Design review of a minibinder against rabbit calsequestrin-1

The target is calsequestrin-1 from Oryctolagus cuniculus.

Target sequence: EEGLDFPEYDGVDRVINVNAKNYKNVFKKYEVLALLYHEPPEDDKASQRQFEMEELILELAAQVLEDKGVGFGLVDSEKDAAVAKKLGLTEEDSIYVFKEDEVIEYDGEFSADTLVEFLLDVLEDPVELIEGERELQAFENIEDEIKLIGYFKNKDSEHYKAFKEAAEEFHPYIPFFATFDSKVAKKLTLKLNEIDFYEAFMEEPVTIPDKPNSEEEIVNFVEEHRRSTLRKLKPESMYETWEDDMDGIHIVAFAEEADPDGYEFLEILKSVAQDNTDNPDLSIIWIDPDDFPLLVPYWEKTFDIDLSAPQIGVVNVTDADSVWMEMDDEEDLPSAEELEDWLEDVLEGEINTEDDDDEDDDDDDDD

Starting binder sequence: SMSRSDRIREILKELHRDLIDLLDPRQRRHRKYIRRLRRLLDELREAEARGEPVTGKQVLEVYPVAMQANVEIIRSRQ

Folding the sequences together gives this model.
């Protein structure tokens, strides 16, 4: 059967107890090192059995990845606190993955197959090659995130190497693709040594100017353009997205893609974003409420909105005030023009969160 | 009458308590989120005791952690 069929554990102890005496040698030995920072198990049978199961998961992953230069270790939060502090391990019950000078927290399921898949991705070349239709289709199917694609002569090209070095800065969060095949390049309208940058939800890419590009030029271009005009809120990038506010605010849109009204509103959002991609002051965070069903009633209460229908509003990052676009209960969704006008008013400060919030609800001023 | 800040604080407290109750402390990943949610809940209670209003930072920190906890709770039940 296809899939990740793991071998039986062969009984060889590969997971290292990392301590002050050995940590430097362990880091020198492995290209990639995965460390579980753990509480010592409590002195009861259930706690000991759970820890043994977790150790077995790490041992199986270590067995599978033995030939790949991946090491696995344990750091005890009580016995080895000094080592944990030196390594920057701050959250107990977390796996930290060390590669070169980078540290990545593993946020996946604590299982051997998921951990191995993640570590194989960490080991993989940061650039995915497009050799034919299968890979081209996979590239084209990515719509809701940033992606880059470049056309180069071959893997030995200095321009491809610069592209790959830039890709290492963003791997695995921003996917980089490359082709050496002139037929693929022609389908993508790429000339030799050109790099196209696709913003999320955009039909057309932007070619990085002044080819051929150095690593620094590619990195700078990506950093300057990575705030997409429309961004879907995803679990793996939530903190990064929330940190990237628009001068103290977030524009937040709720649209359930699987609901007909939500789908229609999302299409309006995409249309507005496509027409305004050259406005660096505009970025809309799209939240699909169906992705976060346990939070819906709390969003409704916090923002005083009804998420059975699409919503768009402004949230102030300093004081948590918000204001939401009025949508008539008996009217259709806003047109793209109505939405653009509302967004312009937000960006100009005519619509803001500084409304009175201390007064009683007795005001009966209808619009 | 309750201010907007007081109302939001009570909503956030309820969210944290409800998510903590749904998390399974036998699972390592859930224990991490239980600790994060409890710390944020304690911070809300301490600010309330000092008479301080809720801030956007508190709301922003809570919602990202709550969103991650929601995903983990749903994922673990499938």
């Amino acid at each position: 059967e296809e899939g990740l069929d793991f071998p039986e554990y062969d009984g060889v102890d590969r997971v290292i107890n990392v301590n002050a005496k050995n940590y430097k040698n362990v880091f020198k030995k492995y290209e990639v090192l995965a460390l579980l920072y753990h509480e010592p198990p409590e002195d009861d049978k259930a706690s000991q059995r759970q820890f043994e199961m977790e150790e077995l998961i790490l041992e199986l992953a270590a067995q599978v990845l033995e030939d790949k230069g991946v090491g696995f270790g344990l750091v005890d939060s009580e016995k080895d606190a000094a080592v944990a502090k030196k390594l920057g391990l701050t959250e107990e019950d977390s796996i930290y993955v060390f590669k070169e000078d980078e540290v990545i927290e593993y946020d996946g399921e604590f299982s051997a197959d998921t951990l191995v898949e993640f570590l194989l991705d960490v080991l993989e070349d940061p650039v995915e090659l497009i050799e034919g239709e299968r890979e081209l289709q996979a590239f084209e199917n990515i719509e809701d995130e940033i992606k880059l694609i470049g056309y180069f002569k071959n893997k030995d090209s200095e321009h491809y190497k610069a592209f790959k070095e830039a890709a290492e800065e963003f791997h695995p969060y921003i996917p980089f693709f490359a082709t050496f095949d002139s037929k693929v390049a022609k389908k993508l309208t790429l000339k030799l040594n050109e790099i196209d940058f696709y913003e999320a939800f955009m039909e057309e890419p932007v070619t990085i100017p002044d080819k051929p590009n150095s690593e620094e030029e590619i990195v700078n271009f990506v950093e300057e353009h990575r705030r997409s005009t429309l961004r879907k809120l995803k679990p793996e990038s939530m903190y990064e997205t929330w940190e990237d506010d628009m001068d103290g605010i977030h524009i937040v849109a709720f649209a359930e893609e699987a609901d007909p009204d939500g789908y229609e509103f999302l299409e309006i959002l995409k249309s507005v974003a496509q027409d305004n991609t050259d406005n660096p002051d505009l970025s809309i965070i799209w939240i699909d409420p169906d992705d976060f069903p346990l939070l819906v009633p709390y969003w409704e209460k916090t923002f005083d909105i009804d998420l059975s229908a699409p919503q768009i509003g402004v949230v102030n990052v300093t004081d948590a005030d918000s204001v939401w676009m009025e949508m008539d209960d008996e009217e259709d969704l806003p047109s793209a023009e109505e939405l653009e006008d509302w967004l312009e008013d937000v960006l100009e400060g005519e619509i803001n969160t500084e409304d009175d919030d201390d007064e009683d609800d007795d005001d009966d001023d209808d619009d | 009458s309750m201010s907007r800040s007081d109302r939001i604080r009570e909503i956030l407290k309820e969210l944290h308590r409800d998510l903590i109750d749904l998390l399974d402390p036998r699972q390592r990943r859930h224990r991490k989120y239980i600790r994060r949610l409890r710390r944020l809940l304690d911070e809300l209670r301490e600010a309330e005791a000092r008479g301080e209003p809720v801030t956007g930072k508190q709301v922003l920190e809570v919602y990202p952690v709550a969103m991650q906890a929601n995903v983990e709770i749903i994922r673990s039940r499938q």

All structures and effects on binding described here are computed predictions, not measurements.

The first candidate changes binder glutamate 14 to arginine and glutamate 72 to asparagine, and predicted affinity falls far below that of the parent, the best design so far. In the parent, Glu14 on helix 1 lies against target Tyr298 and forms a salt bridge with Lys301, while Glu72 on helix 3 has no stable contact. Arginine could repel that lysine, but the candidate cannot be placed reliably on the target, and neither mutation can be blamed alone.

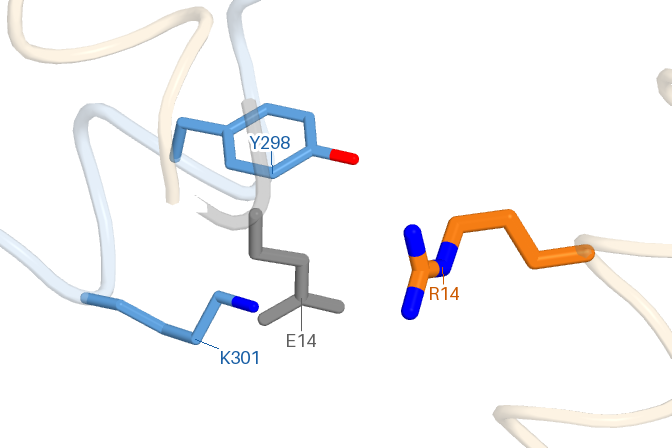
Glutamate 14 to arginine, overlaid on the parent's pose near target Tyr298 and Lys301, with the old side chain gray, the new one orange and target residues blue. These views use one predicted model apiece and draw its polar contacts as dashes; a bond that most other predictions lack is treated as absent in the text.

Changing isoleucine 11 to tyrosine and leucine 15 to phenylalanine also lowers predicted affinity sharply. Both helix 1 residues originally rest on target Tyr298, with Ile11 also reaching Lys301. The aromatic rings may crowd this patch, though no dependable pose emerges to show it.

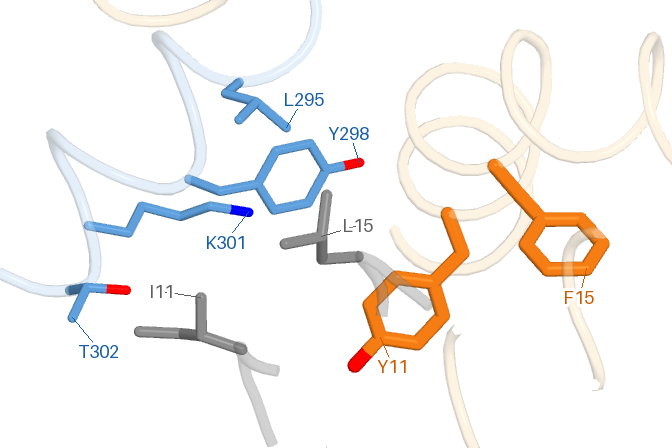
Isoleucine 11 to tyrosine and leucine 15 to phenylalanine, overlaid on the parent's pose beside target Leu295, Tyr298, Lys301 and Thr302.

With alanine 66 changed to serine, predicted affinity is essentially unchanged. Either side chain sits against target Leu295 from helix 3, so a small hydroxyl appears tolerated but brings no benefit. The parent keeps its alanine.

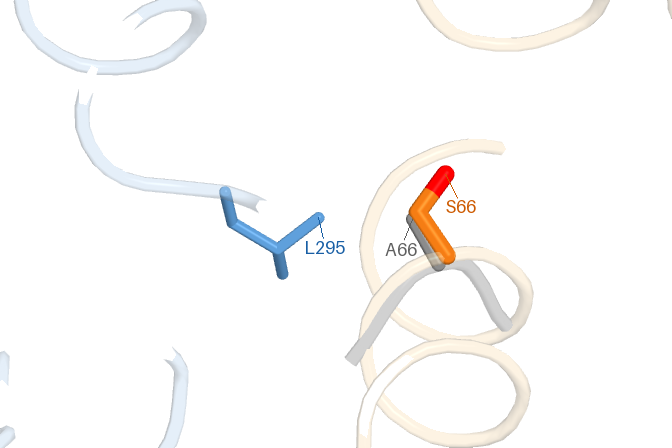
Alanine 66 to serine beside target Leu295.

The next candidate combines valine 65 to serine with alanine 66 to tyrosine, and predicted affinity is much lower. Val65 only grazes target Tyr239 and Ala66 contacts Leu295; neither replacement holds a contact. Binder Asp18 also loses its hydrogen bond to target Tyr298. A ring too large for position 66 could shift the helices, although the serine may contribute.

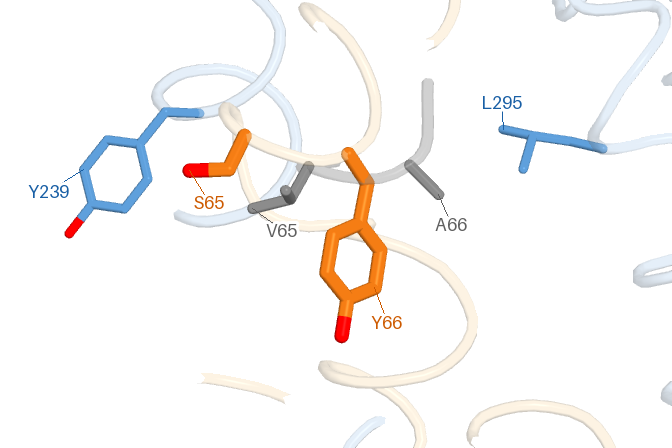
Alanine 66 to tyrosine and valine 65 to serine, with target Tyr239 and Leu295.

Mutating methionine 67 to tyrosine lowers predicted affinity. From helix 3, the methionine reaches into a hydrophobic pocket of target Leu233, Met238, Phe292, Leu295 and Trp299. Tyrosine keeps Met238 and Phe292 and picks up Pro235, but loses the others, and binder Tyr63 gives up its hydrogen bond to target Thr302. A flexible, nonpolar chain seems to fit here better than a rigid ring with a hydroxyl.

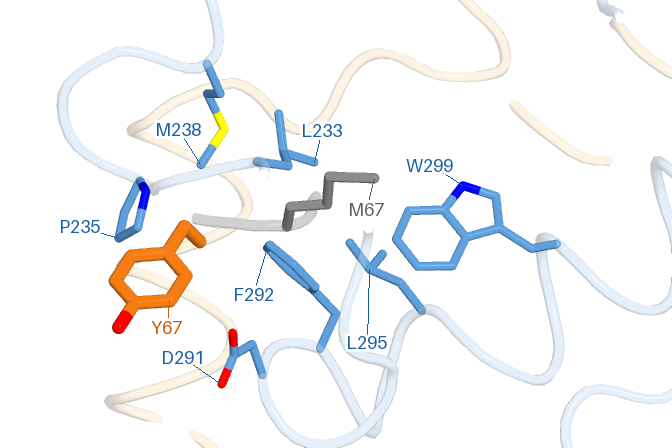
Methionine 67 to tyrosine among target Leu233, Met238, Phe292, Leu295 and Trp299.

Pairing tyrosine 63 to tryptophan with asparagine 70 to tyrosine leaves predicted affinity about level. On helix 3, Trp63 retains target Trp299 and adds Met238, Trp242, Leu295 and Phe303, but lacks the hydrogen bond to Thr302. Binder Tyr70 lies on target Pro293 and Leu294, without the asparagine's hydrogen bond to the Leu294 backbone. Extra hydrophobic contact may offset the lost polar bonds, and the parent stays.

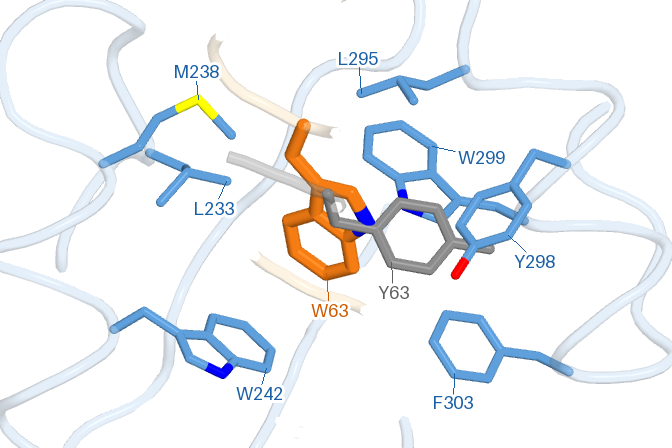
Tyrosine 63 to tryptophan among target Met238, Trp242, Leu295, Trp299 and Phe303.

Changing glutamate 14 to aspartate raises predicted affinity, and this candidate becomes the parent. The shorter acid loses the salt bridge to target Lys301 and only brushes Tyr298, so its own contacts do not explain the gain. Elsewhere, binder Arg4 pairs with target Asp319, binder Gln68 hydrogen-bonds to target Tyr239, and binder Arg75 meets target Glu109, suggesting that the binder settles a little differently.

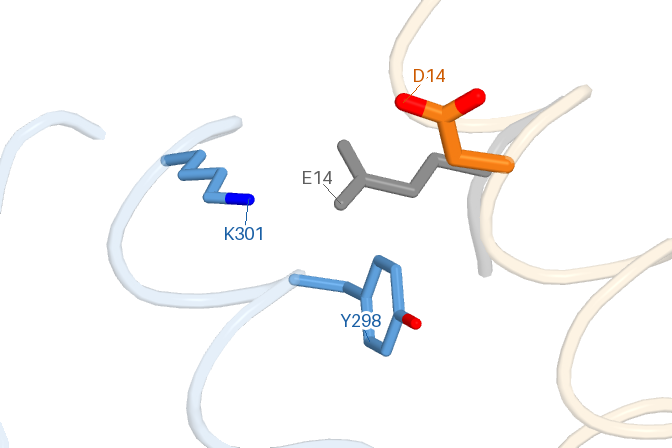
Glutamate 14 to aspartate beside target Tyr298 and Lys301.

When serine 3 becomes threonine, predicted affinity falls. Neither residue makes a lasting target contact from this loop position. The distant binder Gln68 loses its hold on target Tyr239, but the contacts offer no direct explanation.

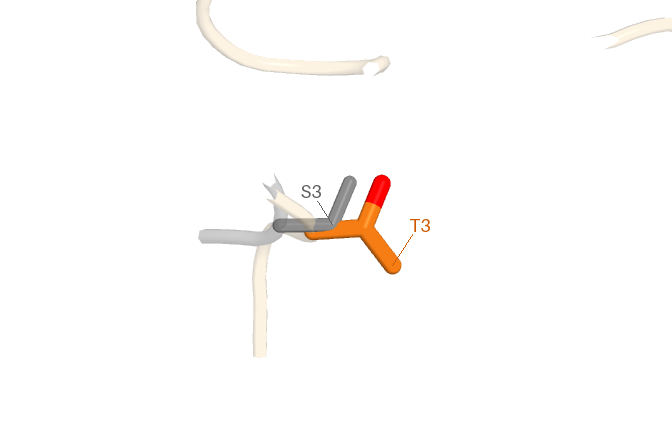
Serine 3 to threonine, with no target residue near enough to draw.

Replacing glycine 56 with threonine gives lower predicted affinity. At the start of helix 3, the glycine forms a backbone-to-backbone hydrogen bond with target Thr318. Threonine loses this bond and leans on target Val317, which binder Leu60 no longer touches. A branched side chain probably keeps the backbones from approaching so closely.

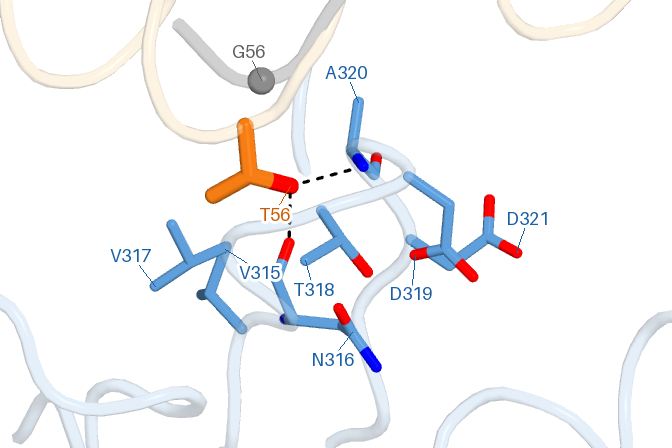
Glycine 56 to threonine against the target loop from Asn316 to Asp321.

A candidate with isoleucine 11 to threonine and glutamate 61 to arginine has higher predicted affinity, and both mutations carry forward. The smaller Thr11 preserves contact with target Tyr298 and Lys301. On helix 3, Glu61 has no steady partner, and Arg61 just skims target Met246. Binder Ile8 and Val54 also come to rest on target Ala320. Swapping an acid for a base plausibly suits this very acidic target, but the two effects cannot be separated.

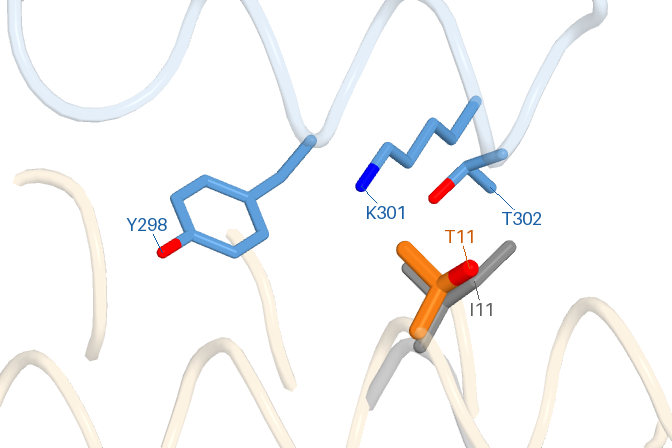
Isoleucine 11 to threonine beside target Tyr298, Lys301 and Thr302.

Returning arginine 61 to glutamate while changing tyrosine 63 to phenylalanine makes predicted affinity fall steeply. Position 61 loses its light touch on target Met246. Phe63 contacts target Trp299 and Phe303 but cannot make the tyrosine's hydrogen bonds to Thr302 and the Tyr298 backbone. Unlike tryptophan, it offers no larger ring in compensation. That loss, the restored negative charge, or both could be responsible.

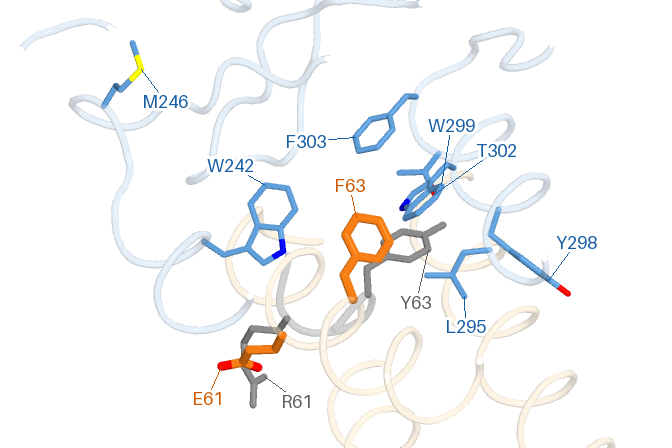
Tyrosine 63 to phenylalanine and arginine 61 to glutamate, with target Trp242, Met246, Tyr298, Trp299, Thr302 and Phe303.

With arginine 29 to phenylalanine and lysine 57 to arginine, predicted affinity rises, giving a new parent. On helix 2, Arg29 touches target Phe110 and hydrogen-bonds to the backbone of Asp107 and Gly108. Phe29 instead nestles among target Asp93, Ser94, Ile95, Tyr106 and Phe110, while binder Arg75 takes up the Asp107 backbone bond. On helix 3, Arg57 keeps the backbone hydrogen bond to target Val317 and adds contact with Met246. Burying a ring in a partly hydrophobic site is a plausible source of the gain, though neither mutation is tested alone.

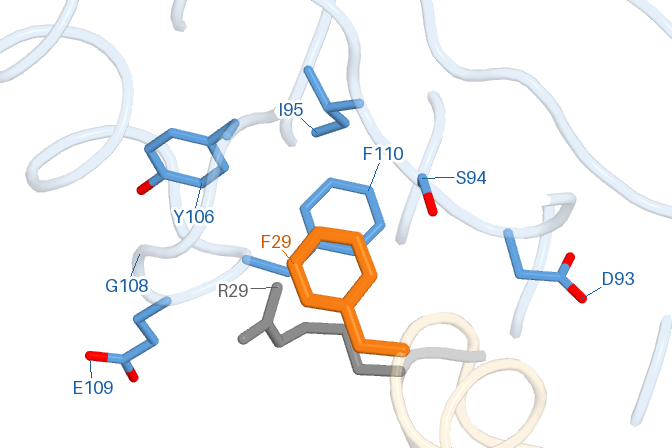
Arginine 29 to phenylalanine among target Asp93, Ser94, Ile95, Tyr106 and Phe110.

Changing aspartate 14 to phenylalanine and arginine 31 to tyrosine leaves predicted affinity far lower. In the parent, Asp14 hardly meets target Tyr298, while Arg31 on helix 2 forms a salt bridge with target Glu39 and lies against Asp93. Removing a positive charge from this acidic patch may be costly, but without a trustworthy pose the cause remains open.

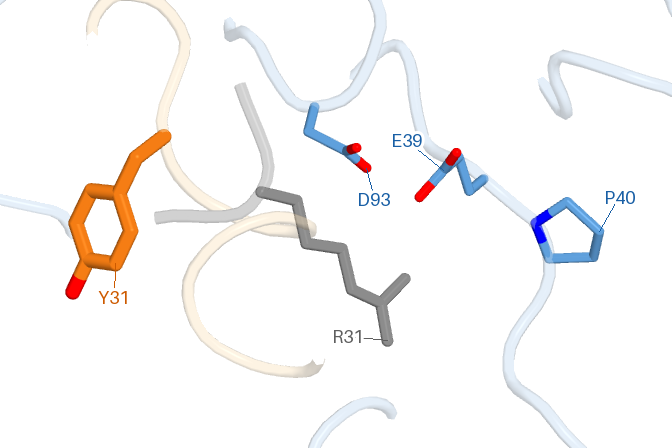
Arginine 31 to tyrosine, overlaid on the parent's pose near target Glu39, Pro40 and Asp93.

The best design is therefore the parent carrying Thr11, Asp14, Phe29, Arg57 and Arg61. Its predicted affinity is far higher than the starting binder's, and its interface is modelled with confidence.

Final binder sequence: SMSRSDRIRETLKDLHRDLIDLLDPRQRFHRKYIRRLRRLLDELREAEARGEPVTGRQVLRVYPVAMQANVEIIRSRQ

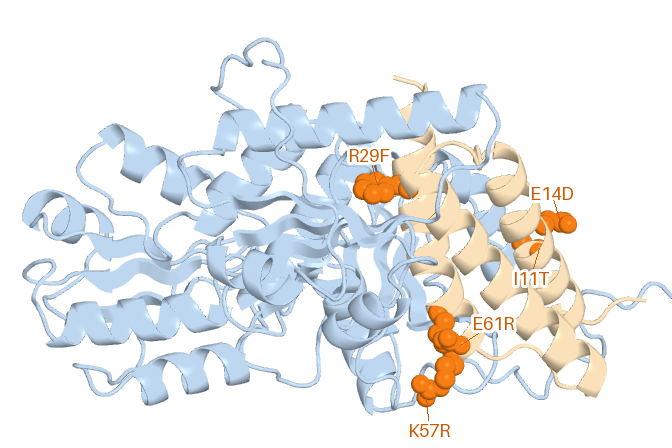
The final complex, with the target pale blue, the binder pale orange and side chains that differ from the start as orange spheres.

For this target, the predictions favor a hydrophobic helix 3 face supported by hydrogen bonds. That means flexible Met67 in the pocket around target Phe292 and Trp299, Tyr63 bonding to target Thr302, a small residue at binder position 66, and Gly56 against the target loop. On helix 2, they favor Phe29 beside target Tyr106 and Phe110, with binder Arg28, Arg31, Lys32, Arg35 and Arg36 facing target Glu39, Glu54, Glu91, Asp93 and Glu105. Arginines at binder positions 57 and 61 also fit, the latter pairing with target Glu243 in the final model. Near target Tyr298, the predictions favor modest side chains: binder Thr11, Asp14 and Leu15, with Asp18 supplying a hydrogen bond.

The clearest changes to avoid are threonine at binder position 56, tyrosine at 67 and, for unexplained reasons, threonine at 3. Aromatic rings at 11, 14, 15, 31 or 66, arginine at 14, glutamate at 61 and phenylalanine at 63 also deserve caution, although each accompanies lower predicted affinity only alongside another mutation.